A phenylalanine on a helix of the endoribonuclease YbeY, from a Syntrophomonadaceae bacterium, marks the site covered by this 68-residue minibinder. Every structure here is computed, and every statement about binding is a prediction from a modelled interface, not a measurement.

Target sequence: MTLKTAIINQQTNYKWEKGDESLIRKAVNQVGKMCKMPPTTEVNVVILDANDIREFNYVYRGMDETTDVLSFAINERSDDEPEYENPEADNMLGDILICLERACSQAKEYGHSLQRELAFLTVHGMLHLLGFDHEDDNERALMRSLEEKAMEGLGLTR

Starting binder: RRRRRRRRRRRRRKILEMLLKILIKALAKLEEEASELSTEEEIEEFEEERAYRLRAILKTFQRIEALA

Here is the predicted structure of the unmutated complex.
Amino acid sequence: MTLKTAIINQQTNYKWEKGDESLIRKAVNQVGKMCKMPPTTEVNVVILDANDIREFNYVYRGMDETTDVLSFAINERSDDEPEYENPEADNMLGDILICLERACSQAKEYGHSLQRELAFLTVHGMLHLLGFDHEDDNERALMRSLEEKAMEGLGLTR
Amino acid sequence: RRRRRRRRRRRRRKILEMLLKILIKALAKLEEEASELSTEEEIEEFEEERAYRLRAILKTFQRIEALA
Repeated sequence: MTLKTAIINQQTNYKWEKGDESLIRKAVNQVGKMCKMPPTTEVNVVILDANDIREFNYVYRGMDETTDVLSFAINERSDDEPEYENPEADNMLGDILICLERACSQAKEYGHSLQRELAFLTVHGMLHLLGFDHEDDNERALMRSLEEKAMEGLGLTR
Repeated sequence: RRRRRRRRRRRRRKILEMLLKILIKALAKLEEEASELSTEEEIEEFEEERAYRLRAILKTFQRIEALA
């Protein structure tokens, strides 16, 4: 299963390679497979520097600070009941914005490869686009379980 | 109620406008770099990437229009 994914690098501070793009595409497809999404589903992944994602974070959440990932779902929370989704509805899922600088520093801090961190942030962003959240303990546990399963499917466990 | 919905719609529209600018700039940069391509493989990779970026631009523009 292959979703329609646009991957756009807009930062120049850190090296960006074709292998990084390929891994993000695999991570998107892994979540799409797990969640049984239609193959016509579309998603944008945009790689930003710290200043650009800070601006998005300010507009979106009112926080004038950098972050590692932001997700902008096309539909509001009421659209997270897929069983009744109109099959003729817009196939666009939304956007995932990733700060490459934060991914690099987090990978170093955690002792992981940058590729593992990019895959995790992509999986995390995809789950948010699908309406998963981590506001309470049950939601956090479910989201963590799905993240672990996706990373296992990618062969990127600890 | 109606004010919160209008304010949320404004934020989403602004986010999409910021994103659209980024996507358009990315397409322009890709096309600028294309002047040096010569192999069939390089051209095919360029056309595939261009298609992804054009699709993203189109969808983002449509999302902005839907919030009118």

That phenylalanine is target F56, and I15, M18 and I22 of the binder's first helix lie against it. The second helix reaches neighbouring target strands and loops. Each variant alters the parent, the best binder so far, and its replacements carry forward only if it does better.

Is M18→F + R55→F harmful or helpful? Very harmful, the prediction suggests. Binder M18 rests against target E55, F56 and V59, while binder R55 only grazes the target. The variant has no reliable bound structure, so neither new ring can be singled out.

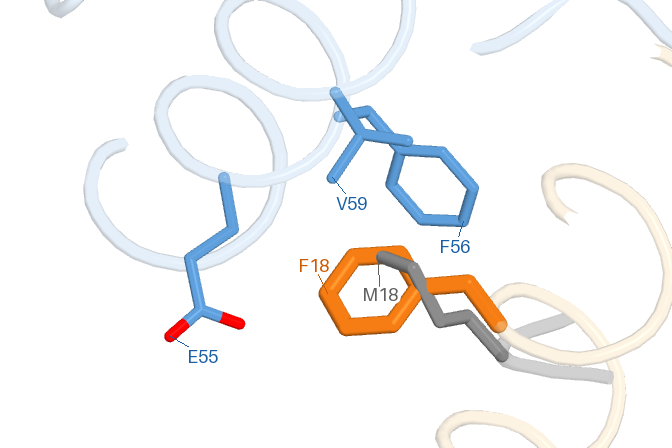
M18→F beside target E55, F56 and V59, with the old side chain gray, the new one orange and target residues blue. These views use one predicted model apiece and draw its polar contacts as dashes; a bond that most other predictions lack is treated as absent in the text.

Is the R8→Y variant likely to gain or lose affinity? Likely neither; predicted affinity holds. Neither side chain makes a lasting target contact from this first-helix position in these models, which probably explains the tolerance.

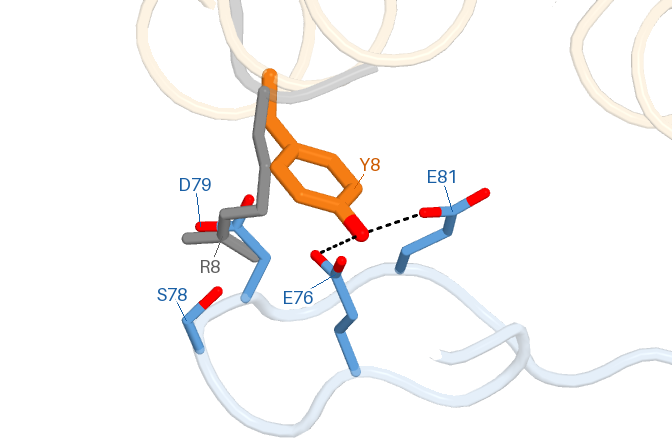
R8→Y near target E76, S78, D79 and E81.

What happens to binding if we go with M18→K + R63→Y? It is predicted to get much weaker, and the binder cannot be placed with confidence. Lysine brings charge to the oily patch at target F56 and V59, while tyrosine cannot reproduce the salt bridge from second-helix R63 to target D95. Either could be costly.

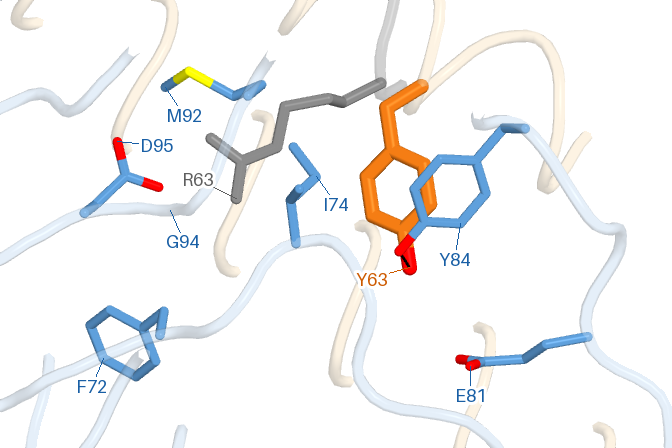
R63→Y near target I74, M92 and D95.

Can I15→E + E49→I be regarded as beneficial? No, it is predicted to be strongly detrimental. Binder I15 nestles among target F56, V59, Y60 and F72, and binder E49 sits near the like-charged target E21. No dependable complex emerges. Burying a carboxylate plausibly outweighs any relief from repulsion, though the replacements are not separated.

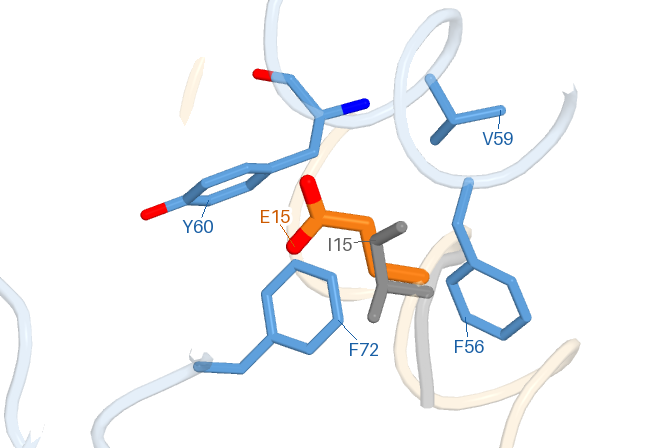
I15→E among target F56, V59, Y60 and F72.

How is binding affected by Y52→E? Positively, in the model, and this variant becomes the parent. On the second helix, glutamate keeps the tyrosine's contact with target A6 and adds a salt bridge to target R25. That pairing seems to outweigh the nearby negative charge of target E21. Binder R11 also settles against target V59 and Y60.

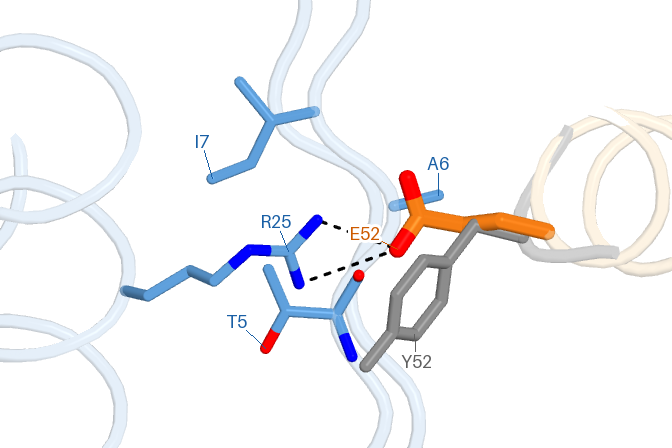
Y52→E beside target A6, I7 and R25.

How would R9→P + L19→K change the interaction? It would be expected to weaken it greatly. Binder R9 has no regular partner, but proline can disrupt its helix. Binder L19 lies against target D95, and although lysine might pair with that acid, the variant finds no convincing placement. The cause remains unresolved.

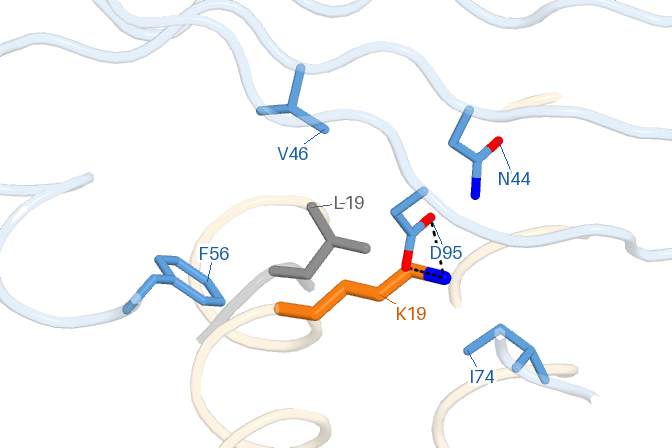
L19→K near target V46, F56 and D95.

Is K14→I + E45→T harmful or helpful? Neither, by the prediction. Isoleucine touches target V59 as the lysine does. Threonine gives up a salt bridge to target K18, while binder R55 gains one to target E42, perhaps compensating.

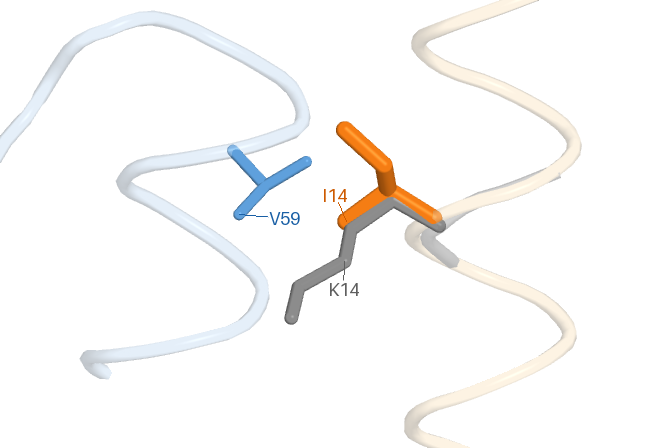
K14→I beside target V59.

Should the R11→K variant gain or lose affinity? Its modelled affinity stays about level. Lysine keeps the positive charge and the contact with target V59, and trades packing against target Y60 for a hydrogen bond to its backbone, apparently an even exchange.

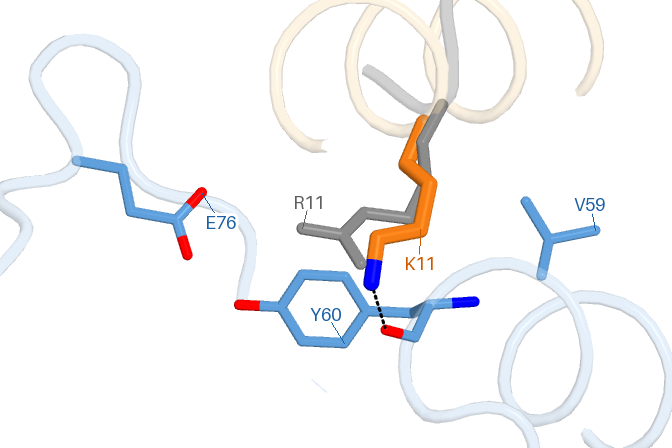
R11→K near target V59, Y60 and E76.

What happens with M18→F + E52→D? Predicted binding gets weaker. Phenylalanine still meets target E55 and F56 but misses V59. Aspartate, one carbon shorter than glutamate, loses the salt bridge to target R25. Both losses may contribute.

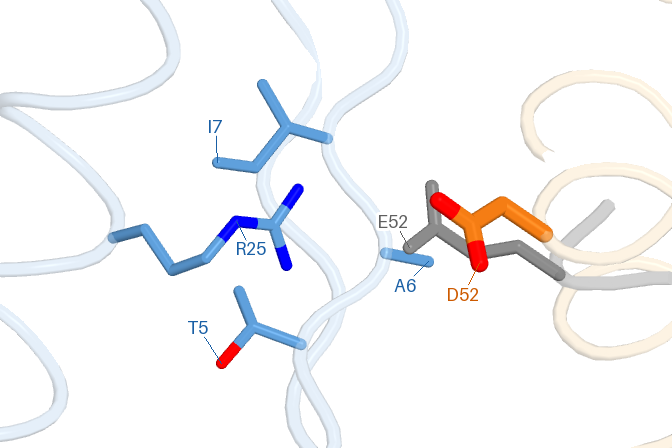
E52→D beside target A6, I7 and R25.

Does R12→K + R63→Q benefit engagement of the target? No, it is computed to be detrimental. Lysine keeps a hydrogen bond to the backbone of target I74 but loses the salt bridge to target E76. Glutamine also stays against target I74, giving up packing with M92 and the bridge to D95. Lost charge pairing is a reasonable explanation.

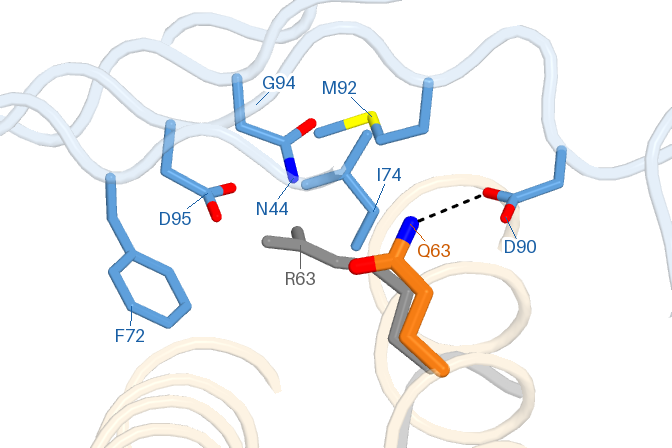
R63→Q near target I74, M92 and D95.

How does R8→N + L19→W affect binding? Very negatively, the model indicates, leaving no trustworthy bound arrangement. In this parent, binder R8 reaches target S78 and D80, and asparagine cannot form its salt bridge. Tryptophan may also be too bulky for the leucine's place beside target D95.

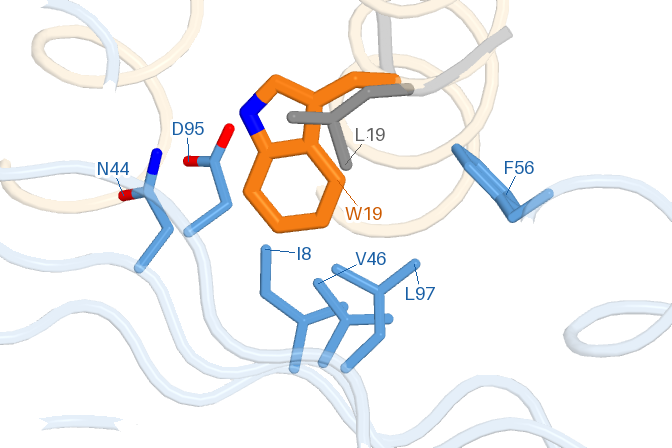
L19→W among target F56, D95 and L97.

How would K25→S change the interaction? The prediction is that it hardly would. Both side chains merely brush target Q10 from the first helix, so there is probably little to lose.

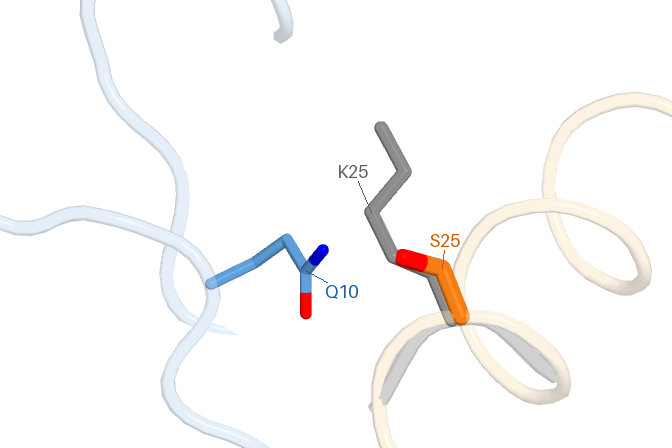
K25→S beside target Q10.

Is M18→V harmful or helpful? Severely harmful, as modelled. Valine keeps target E55 and F56 but loses V59, and binder R11 and R12 shed contacts too. This lone replacement suggests that a short, branched side chain cannot span the target helix as flexible methionine does.

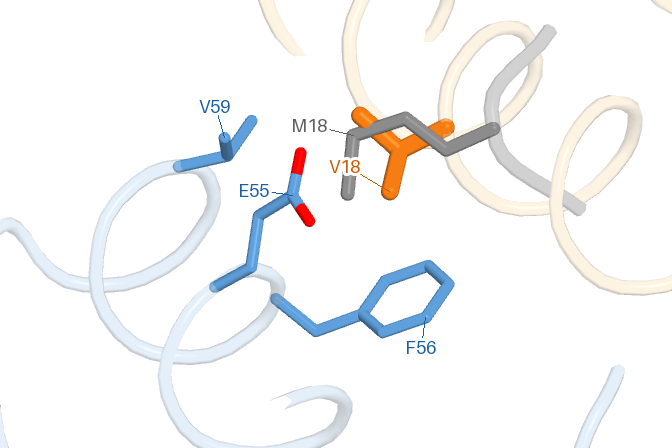
M18→V against target E55, F56 and V59.

Is M18→I + A26→S likely to gain or lose affinity? It is predicted to lose affinity. Isoleucine misses target V59, just as valine and phenylalanine do, whereas binder position 26 skims target I8 and Q10 either way. The contacts point toward position 18 without clearing the serine.

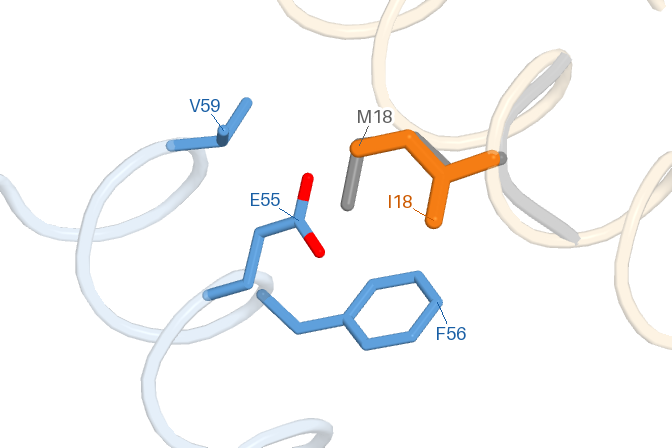
M18→I against target E55, F56 and V59.

What happens if we go with L23→M + K29→R? Predicted binding improves, and both replacements pass into the parent. Methionine keeps target I8 and extends to N44. Where lysine only grazes target T12, arginine hydrogen-bonds to the backbone of target N9 and Q10. Binder L19 also gains target F56 and L97, so the pair may seat the first helix more snugly.

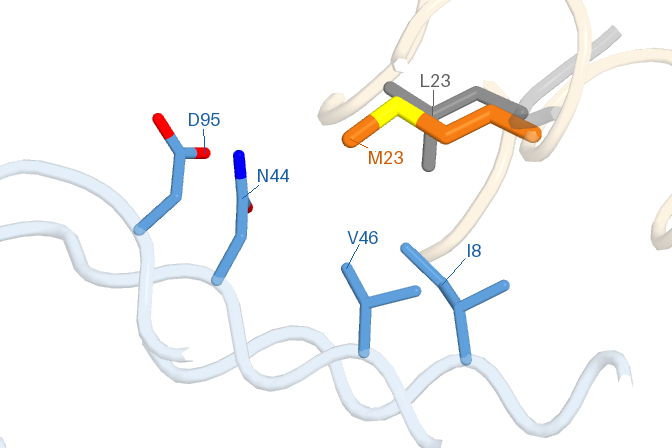
L23→M near target I8, N44 and V46.

Can E49→A + R63→L be regarded as beneficial? No, it appears inconsequential in the model. Alanine removes a like charge near target E21. Leucine loses the bridge to target D95 but keeps I74 and exchanges M92 for A89. A gain and a loss may cancel, or both may be small.

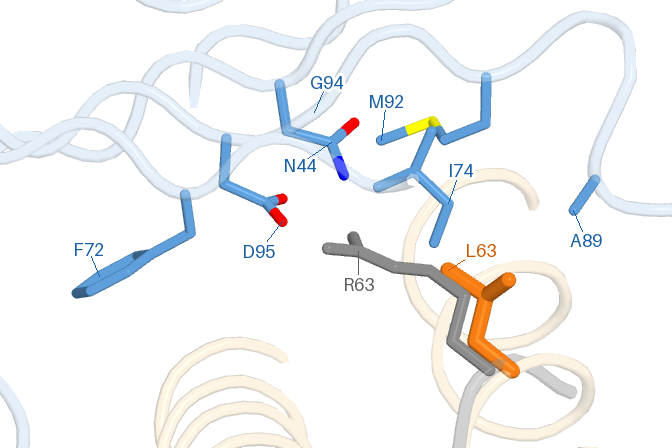
R63→L near target I74, A89, M92 and D95.

How is binding affected by R8→H + E49→T? Hardly at all, by the prediction. Histidine leans on target E76, and threonine removes the negative charge near target E21. Again, easing that repulsion comes with no evident net gain.

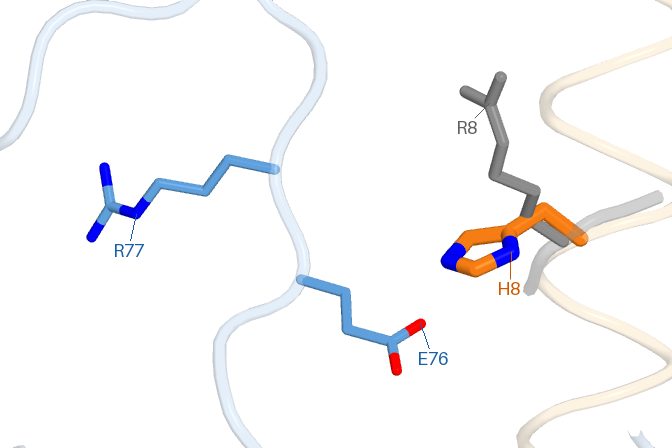
R8→H beside target E76 and R77.

How would R11→K + R53→Y change the interaction? It is expected to strengthen it, and both replacements are kept. Binder R53 makes only glancing contact with a target strand, whereas tyrosine lies on its I8 and hydrogen-bonds to the backbone of its N9. Lysine bonds to the backbone of target Y60. Since R11→K alone is neutral in an earlier parent, the tyrosine is the likelier source of the gain.

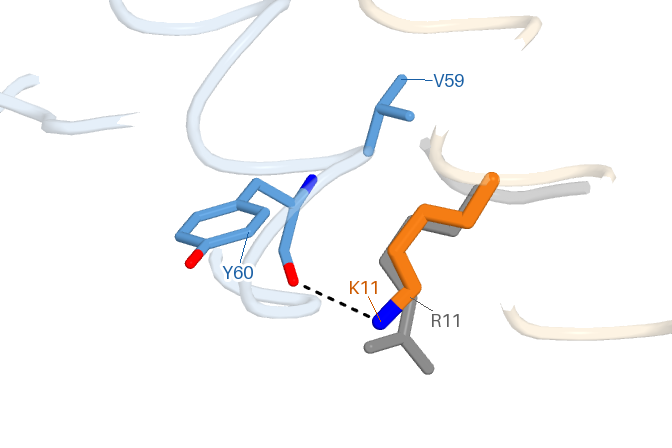
R11→K beside target V59 and Y60.

The best design carries R11→K + L23→M + K29→R + Y52→E + R53→Y. It is predicted to bind far better than the starting binder, with a confidently modelled interface.

Final binder: RRRRRRRRRRKRRKILEMLLKIMIKALARLEEEASELSTEEEIEEFEEERAEYLRAILKTFQRIEALA

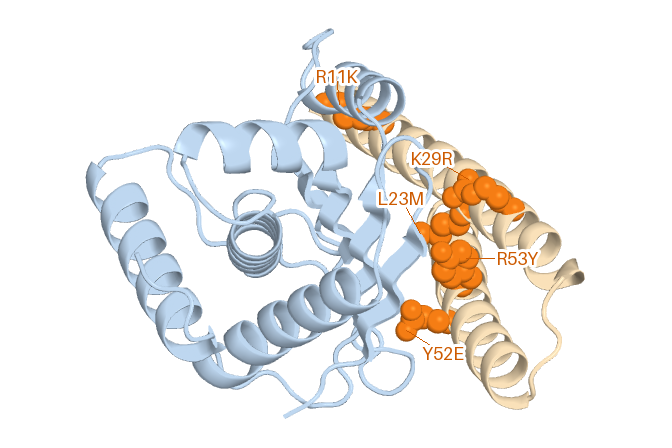
The final complex, with the target pale blue, the binder pale orange and side chains that differ from the start as orange spheres.

Against this target, the predictions favor a hydrophobic face of binder I15, M18, L19 and I22 around target F56. Methionine at 18 has the most direct support, probably because it also reaches target V59. Around that core, they favor glutamate at binder 52, long enough to pair with target R25, and probably tyrosine at 53 against target I8 and N9. Binder M23 and R29, supported as a pair, add packing and backbone hydrogen bonds. Arginine at binder 63 suits target D95, although leucine is tolerated in one combination.

The predictions argue against branched or aromatic side chains at binder 18. Less directly, from paired replacements, they discourage charge at 15, 18 or 19, extra bulk at 19, proline in the first helix, a shorter acid at 52, and giving up the arginines at 12 and 63 together.